This note follows a computational series of amino acid swaps in an 84-residue minibinder, designed against an RNA-binding S4 domain-containing protein. Each swap was made on the working design, meaning the best version so far, and was carried forward only if it was predicted to bind better. No binding measurements support anything said here: structures and outcomes alike were computed.

Target sequence: METREVHIHTDFIKLEGLLKFEGLTSTGGEAKERIQAGEVAVNGEVCTQRGRKLRPGDRVSLDGVELTLV

Starting design: QPERRFLYVFIDEEDNDFTLALSEPDEGSEEIVKYIKNLIEKAKSSSSGSSRSALIKKLKDLNEKMASAKNPEEAEKILKELLQ

Structure prediction before any mutation:
């Protein structure tokens, strides 16, 4: 399991944007498709909402990588 | 292998939400971060289609260039060109 800390400069980042920023998906429609396919978990639960707002303390996992917002 | 972008602006035009993310809090120059945040504020406050569209296109073009950057030197070059 790889873990990464992600710093944001606004109140939140949406799930789709987080995956694109971290490079876990491409800039095209891949993030949207993989989220809607149920491949992404937020705080240990599958999340299919690409617009899920994520804030410091939230955890996101995909493909054996866990992102922790700080 | 580092696949994280050095800088990314997520744009949700429908909800008027814009998010700036950096790989490290201090890796972008203060000038660049301030410049991009200013562009974001202008886009968020614009009600006209042409001015808003131009600002959003500028941010999207930045995202595409940063997506193709493969090392810190390429990312830095892209950001310096933005300021010039």
């Amino acid at each position: 399991m790889e873990t990464r800390e992600v710093h944001i400069h606004t109140d939140f980042i949406k799930l789709e944007g987080l995956l694109k920023f971290e490079g876990l998906t491409s800039t095209g429609g891949e993030a949207k498709e993989r989220i809607q396919a149920g491949e992404v978990a937020v705080n240990g639960e599958v999340c299919t909402q690409r617009g899920r707002k994520l804030r410091p303390g939230d955890r996101v996992s995909l493909d054996g990588v866990e992102l922790t917002l700080v | 292998q580092p696949e994280r972008r050095f800088l990314y602006v997520f744009i949700d035009e429908e909800d008027n939400d814009f998010t700036l993310a950096l790989s490290e809090p201090d890796e972008g120059s203060e000038e660049i971060v301030k410049y991009i945040k200013n562009l974001i504020e202008k886009a968020k406050s614009s009600s006209s289609g042409s001015s808003r569209s131009a600002l959003i296109k500028k941010l999207k073009d930045l995202n595409e260039k940063m997506a193709s950057a493969k090392n810190p030197e390429e990312a830095e070059k892209i950001l310096k060109e933005l300021l010039q």

The starting design paired two N-terminal strands with a helical remainder. Strand 1 included Tyr8, Phe10 and Asp12, strand 2 ran through Asp17 to Leu22, and helix 1 carried Val33 and Lys37. The modeling did not settle how this protein sat on the target, so none of its residues could be assigned a dependable contact at the outset.

When Ala21Ile was modeled, the complex with the target was predicted to be destabilized, and the working design stayed as it was. Residue 21 lay in strand 2 of the binder. The swap exchanged a small nonpolar side chain for a much larger, branched one. Neither version had a dependable placement on the target, so no contact could explain the loss.

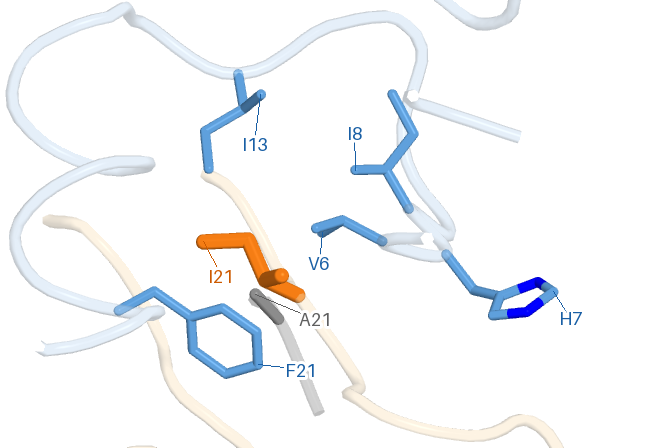
Close-up of Ala21Ile, with the old side chain in gray, the new one in orange and target residues Val6, His7, Ile8, Ile13 and Phe21 in blue. The close-ups each come from a single predicted structure, whose polar contacts are dashed; only those that persist from model to model count as bonds in the text.

It would seem from the predictions that Arg4Asn together with Tyr8Leu left affinity for the target about where it was, and neither swap was kept. Arg4 sat in the binder's N-terminal loop and Tyr8 in strand 1. The pair removed a positive charge and an aromatic ring, leaving a short polar side chain and an aliphatic one. Without a settled placement before or after, the contacts could not show whether the two changes offset each other or simply mattered little.

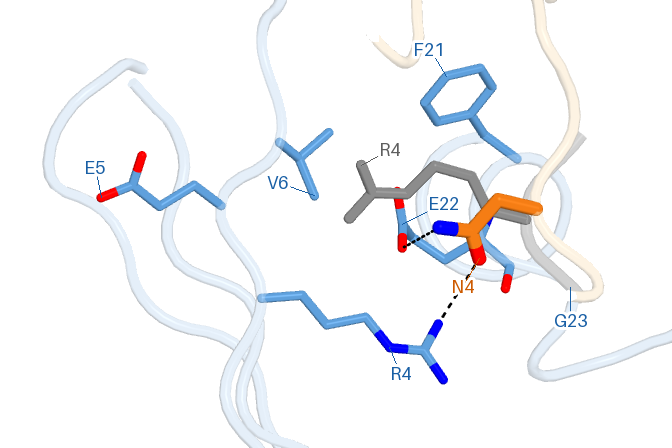
Close-up of Arg4Asn, with target residues Arg4, Glu5, Val6, Phe21, Glu22 and Gly23.

If Asp12Arg were made, binding of this binder to the target would probably be compromised, according to the model; Asp12 was retained. This strand 1 position changed from a short, negatively charged side chain to a long, positively charged one. The reversal of charge may have been unwelcome, but no reliable contact was available on either side of the swap to confirm it.

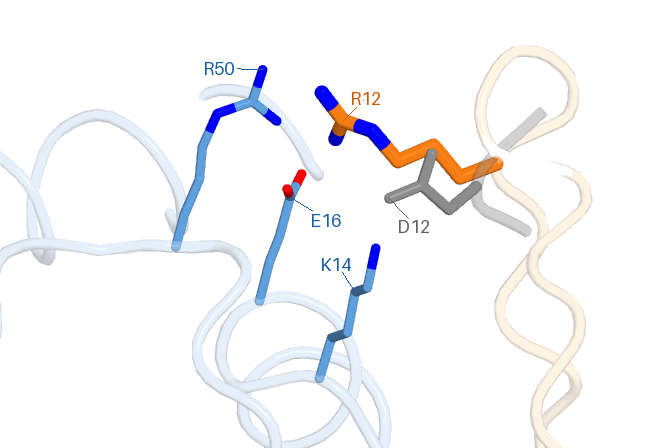
Close-up of Asp12Arg, with target residues Lys14, Glu16 and Arg50.

Mutant Glu3Gln with Tyr8Trp; target binding was predicted to be essentially preserved, and the working design did not change. Glu3, in the N-terminal loop, lost its negative charge but stayed polar. Tyr8, in strand 1, became a larger aromatic residue without the tyrosine hydroxyl. The model gave neither position a dependable contact in either version, so the result said little about what each side chain did.

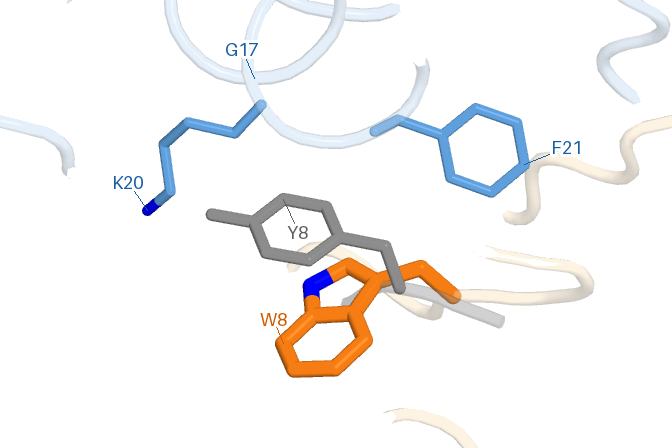
Close-up of Tyr8Trp, with target residues Gly17, Lys20 and Phe21.

Here is what Thr19Arg did to this binder in the predictions: it lowered affinity, and Thr19 stayed. Residue 19 was in strand 2, where a compact, neutral side chain able to hydrogen bond gave way to a long, charged one. Added bulk or charge could have been at fault, though the unsettled placement left that as a guess.

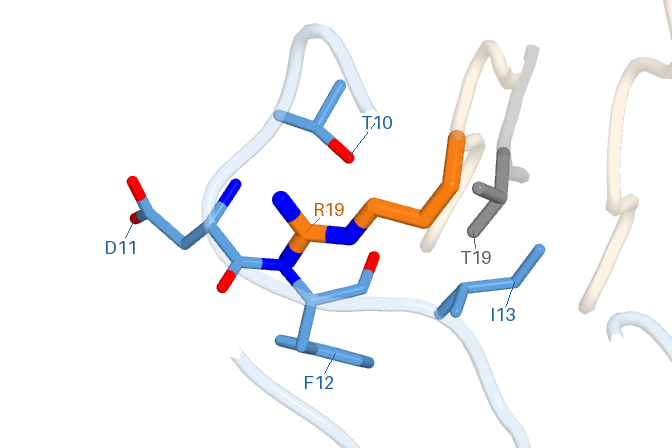
Close-up of Thr19Arg, with target residues Thr10, Asp11, Phe12 and Ile13.

The variant carrying Phe10Glu and Leu22Lys lost predicted affinity and was set aside. Phe10 was in strand 1 and Leu22 at the end of strand 2. Both swaps replaced a nonpolar side chain with a charged one, negative at 10 and positive at 22. Charge is costly to bury, which might account for the result, but no settled contacts supported that reading and the two effects could not be separated.

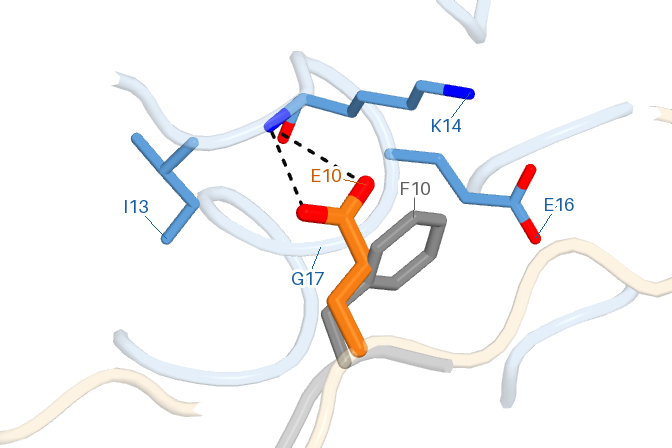
Close-up of Phe10Glu, with target residues Ile13, Lys14, Glu16 and Gly17.

When Leu22Gln and Lys37Leu were modeled together, the complex with the target was predicted to be stabilized, and both swaps entered the working design. A confident placement now appeared. Gln22, in strand 2, formed a backbone-to-backbone hydrogen bond with the target's His7 and another hydrogen bond to His9. Leu37, in helix 1, rested against His9. A polar side chain at 22 and a nonpolar one at 37 plausibly suited the two sides of that histidine's surroundings, but the gain belonged to the pair and could not be divided between them.

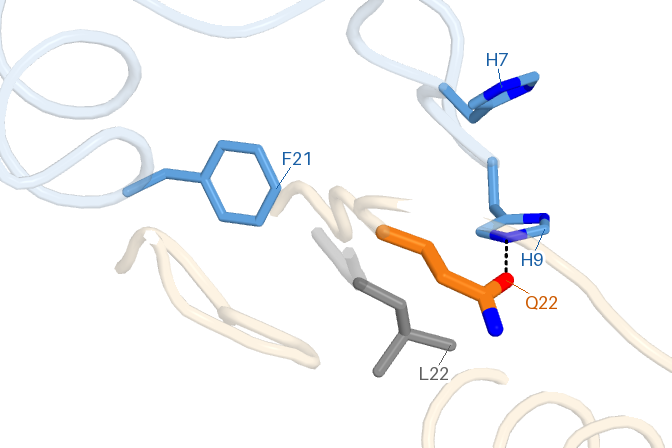
Close-up of Leu22Gln, with target residues His7, His9 and Phe21.

It would seem from the model that Arg4Gln together with Val33Leu left affinity for the target lower, so Arg4 and Val33 remained. In the working design, the binder's Arg4 formed a salt bridge with the target's Glu22 and a hydrogen bond to the backbone of Glu5, despite lying close to the target's own positively charged Arg4. Val33, in helix 1, packed against His9. The variant had no dependable placement, and these contacts went with it. Glutamine cannot supply the charge needed for the salt bridge, a likely part of the loss, although the leucine at 33 may have contributed.

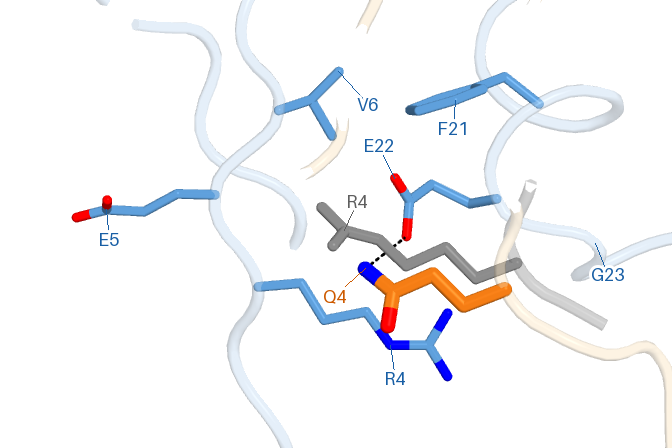
Close-up of Arg4Gln, with target residues Arg4, Glu5, Val6, Phe21, Glu22 and Gly23.

If Gln22Phe were made, binding of this binder to the target would probably be compromised, the predictions indicated, and Gln22 was kept. This strand 2 glutamine had been hydrogen bonded to His7 through the backbone and also to His9. With phenylalanine, the confident placement disappeared. The aromatic side chain is nonpolar and cannot replace a glutamine side chain's hydrogen bonding, which probably made it a poor exchange here.

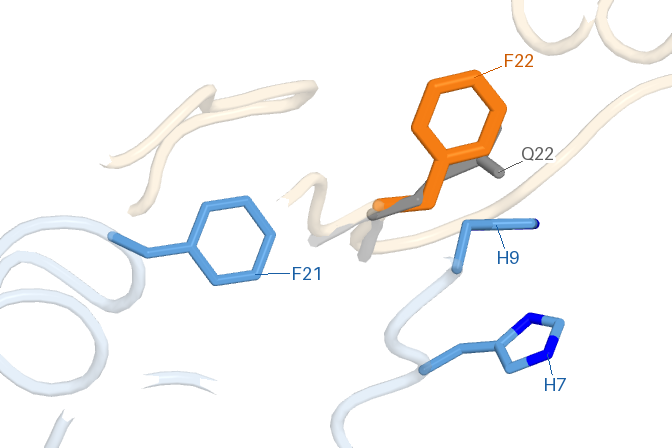
Close-up of Gln22Phe, with target residues His7, His9 and Phe21.

Mutant Pro2Gly; target binding was predicted to be roughly preserved, and proline stayed in the working design. Pro2, in the N-terminal loop, had only a slight contact with the target's Gly23. Glycine gave up the proline ring but formed a backbone-to-backbone hydrogen bond with the same residue. The new bond may have made up for the lost side chain, leaving little net change.

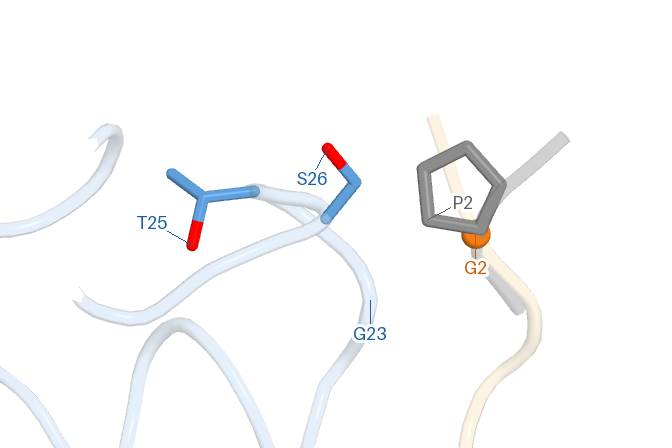
Close-up of Pro2Gly, with target residues Gly23, Thr25 and Ser26.

Here is what Leu20Phe and Ala21Val did together in the predictions: they raised affinity by a large margin, and both were carried forward. In strand 2, Phe20 kept every contact of Leu20: backbone hydrogen bonds with His9 and to Thr10, and packing on His9. Val21 reached further than Ala21, which had touched only the target's Phe21; valine packed on Val6, Ile8, Ile13 and Phe21. Elsewhere, the binder's Phe10 moved onto Ile13 and Phe21 and away from Lys14 and Glu16, Thr19 gained a hydrogen bond to the backbone of Phe12, and Asp12 lost a salt bridge with Lys14. Greater nonpolar contact was the likeliest reason for the gain, but this step did not show how much each swap supplied.

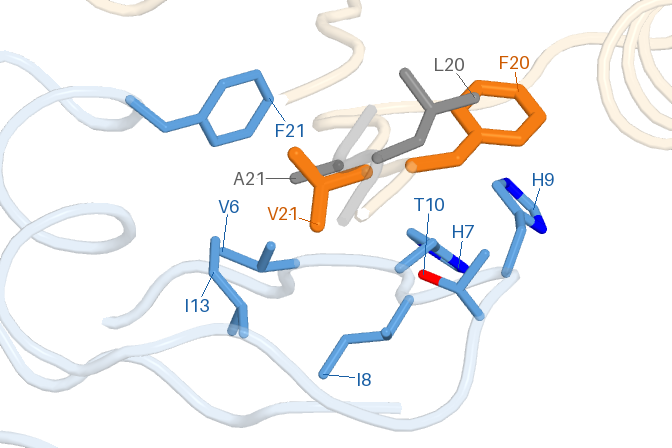
Close-up of Leu20Phe and Ala21Val, with target residues Val6, His7, Ile8, His9, Thr10, Ile13 and Phe21.

The variant with Asp17Gly and Phe20His lost a great deal of predicted affinity, and the working design was left alone. Asp17, at the start of strand 2, had only brushed the target's Phe12, whereas Phe20 packed on His9 and hydrogen bonded through its backbone to His9 and Thr10. No dependable placement survived the change. Histidine is smaller and more polar than phenylalanine and may have packed less well, but glycine's flexibility at 17 could also have contributed.

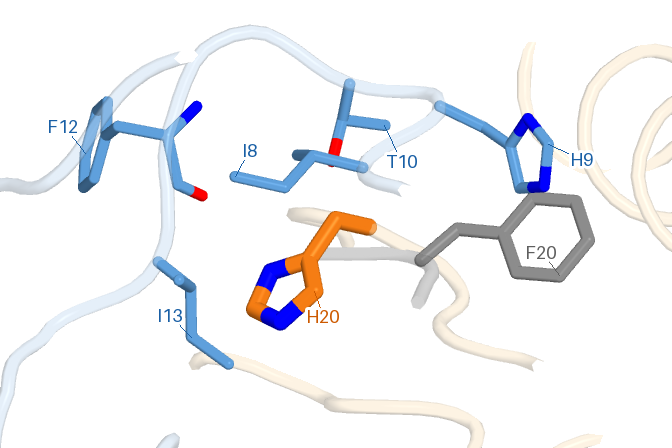
Close-up of Phe20His laid onto the earlier design's pose, with target residues Ile8, His9, Thr10, Phe12 and Ile13.

When Leu7Ile and Ser23Ala were modeled together, the complex with the target was predicted to be strongly destabilized, and neither was adopted. Leu7, in strand 1, had a marginal contact with the target's Phe21, and isoleucine kept it. Ser23, in the loop after strand 2, packed on Phe21, as did alanine. The recorded loss was elsewhere: the binder's Arg4 no longer hydrogen bonded to the backbone of Glu5. That alone seemed too little to explain so large a drop.

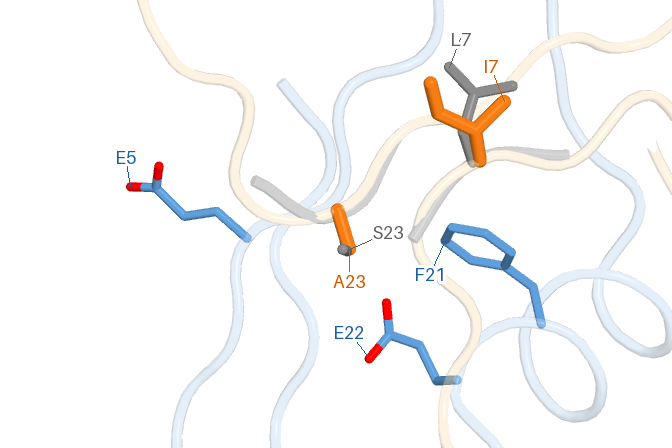
Close-up of Leu7Ile and Ser23Ala, with target residues Glu5, Phe21 and Glu22.

It would seem from the predictions that Pro2Leu left affinity for the target lower, so Pro2 stayed. By this stage the loop proline packed on Gly23, Thr25 and Ser26 of the target. Leucine held no lasting contact there. Its more flexible side chain may have settled less readily than the compact proline ring.

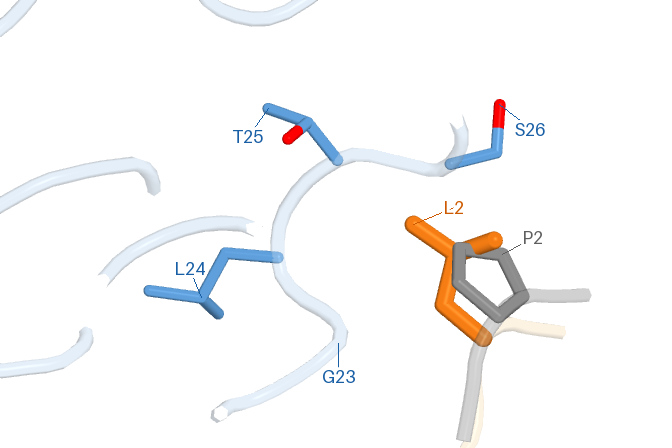
Close-up of Pro2Leu, with target residues Gly23, Leu24, Thr25 and Ser26.

If Phe20Leu were made, binding of this binder to the target would probably be compromised, the model suggested, and phenylalanine was retained. Leucine in strand 2 kept the packing on His9 and the backbone hydrogen bonds to His9 and Thr10. The salt bridge between the binder's Asp12 and the target's Lys14 even returned. With the named contacts intact, the loss of the aromatic ring was the plainest candidate. The result also isolated a benefit of phenylalanine over leucine at 20 when valine was at 21.

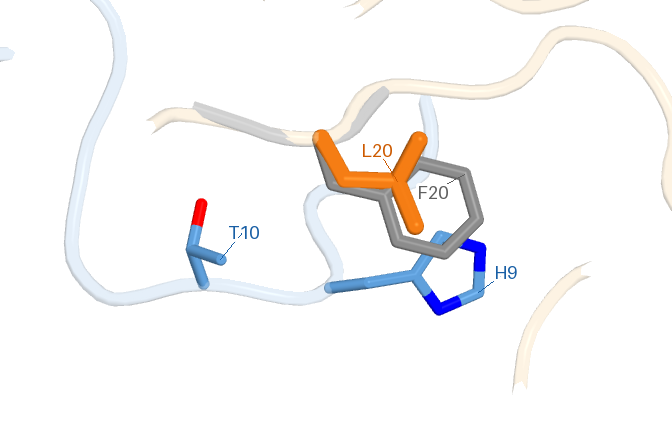
Close-up of Phe20Leu, with target residues His9 and Thr10.

Mutant Tyr8Lys with Phe18Met; target binding was predicted to be diminished, and the working design kept Tyr8 and Phe18. At 8, in strand 1, lysine still packed on the target's Phe21. At 18, in strand 2, methionine kept the same faint contact with Thr10. The contacts therefore did not account for the loss. Lysine's added charge or the missing aromatic rings may have mattered, but the pair hid which.

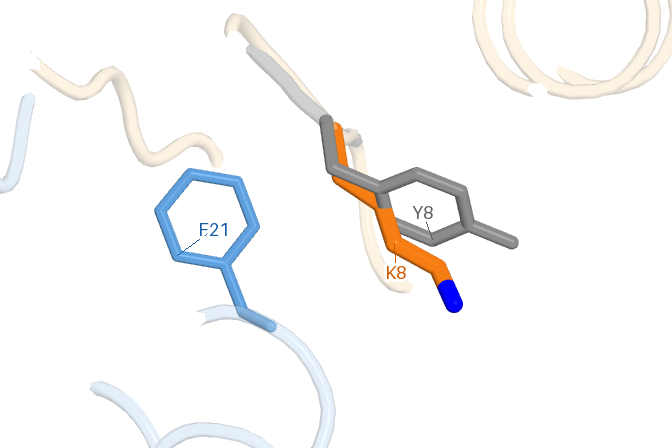
Close-up of Tyr8Lys, with target residue Phe21.

Here is what Tyr8Gln did to this binder in the predictions: it raised affinity, and Gln8 joined the working design. Tyrosine had packed on the target's Phe21 from strand 1, and glutamine did the same. The contact list gave no reason for the improvement. An uncharged polar side chain was evidently tolerated beside this aromatic residue in the model, but why it was preferred remained open.

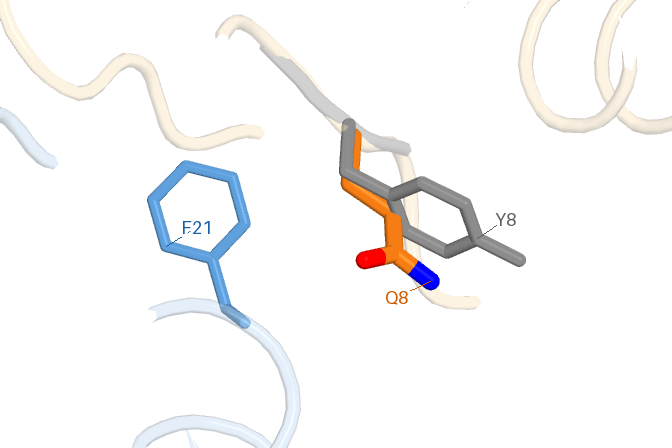
Close-up of Tyr8Gln, with target residue Phe21.

The Ser50Gly variant of the binder kept its predicted affinity nearly unchanged, and Ser50 was retained. This helix 2 residue had no lasting contact with the target, and neither did its glycine replacement. A position away from the interface would be expected to have little direct influence on binding.

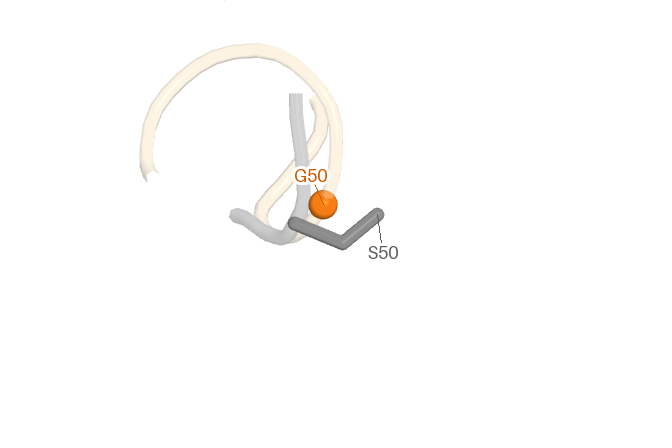
Close-up of Ser50Gly, with no target residue close enough to be drawn.

The best design overall was the one reached with Tyr8Gln, which also carried Leu20Phe, Ala21Val, Leu22Gln and Lys37Leu. It was predicted to bind far better than the starting design, with a confident interface.

Final design: QPERRFLQVFIDEEDNDFTFVQSEPDEGSEEIVKYILNLIEKAKSSSSGSSRSALIKKLKDLNEKMASAKNPEEAEKILKELLQ

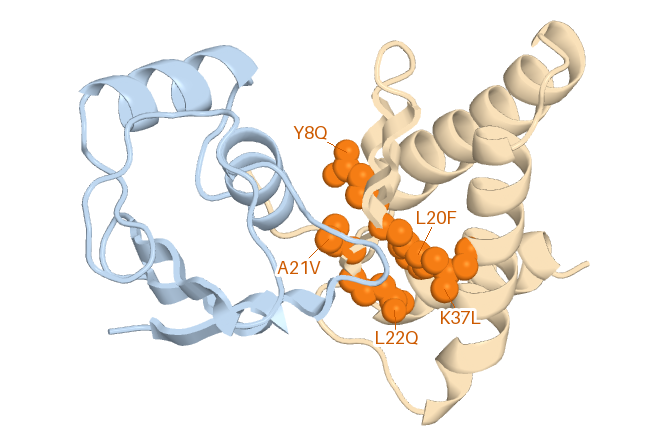
The whole final complex, with the target in pale blue, the binder in pale orange and the side chains that differ from the start shown as orange spheres.

Taken together, the predictions favored a binder that laid strand 2 along the target's strand from Val6 to Ile8 and the adjoining His9 and Thr10. Position 20 favored phenylalanine; leucine was worse in a direct comparison, and histidine did badly alongside a second swap. Position 21 appeared to want a mid-sized nonpolar side chain facing Val6, Ile8, Ile13 and Phe21. Valine arrived there with Phe20, so its own share is unproven, and isoleucine had failed before any placement was settled. Position 22 favored glutamine, with its hydrogen bonds near His7 and His9, over phenylalanine. At 19, compact threonine was preferred to arginine.

Around these, Phe10 supplied nonpolar contact with Ile13, Gly17 and Phe21, while Val33 and Leu37 packed on His9. Arg4 was best left in place for its salt bridge with Glu22, although both swaps tried there came with partners. Pro2 suited the edge formed by Gly23 and Ser26; glycine was tolerated earlier, but leucine was not favored later. Gln8 was preferred to tyrosine beside Phe21, for reasons the contacts did not reveal.

The predictions advised against arginine at 12 or 19, and gave reason for caution about charge at 8, 10 and 22, where the charged variants were tested only in pairs. They also warned that keeping the same contacts did not guarantee the same predicted affinity.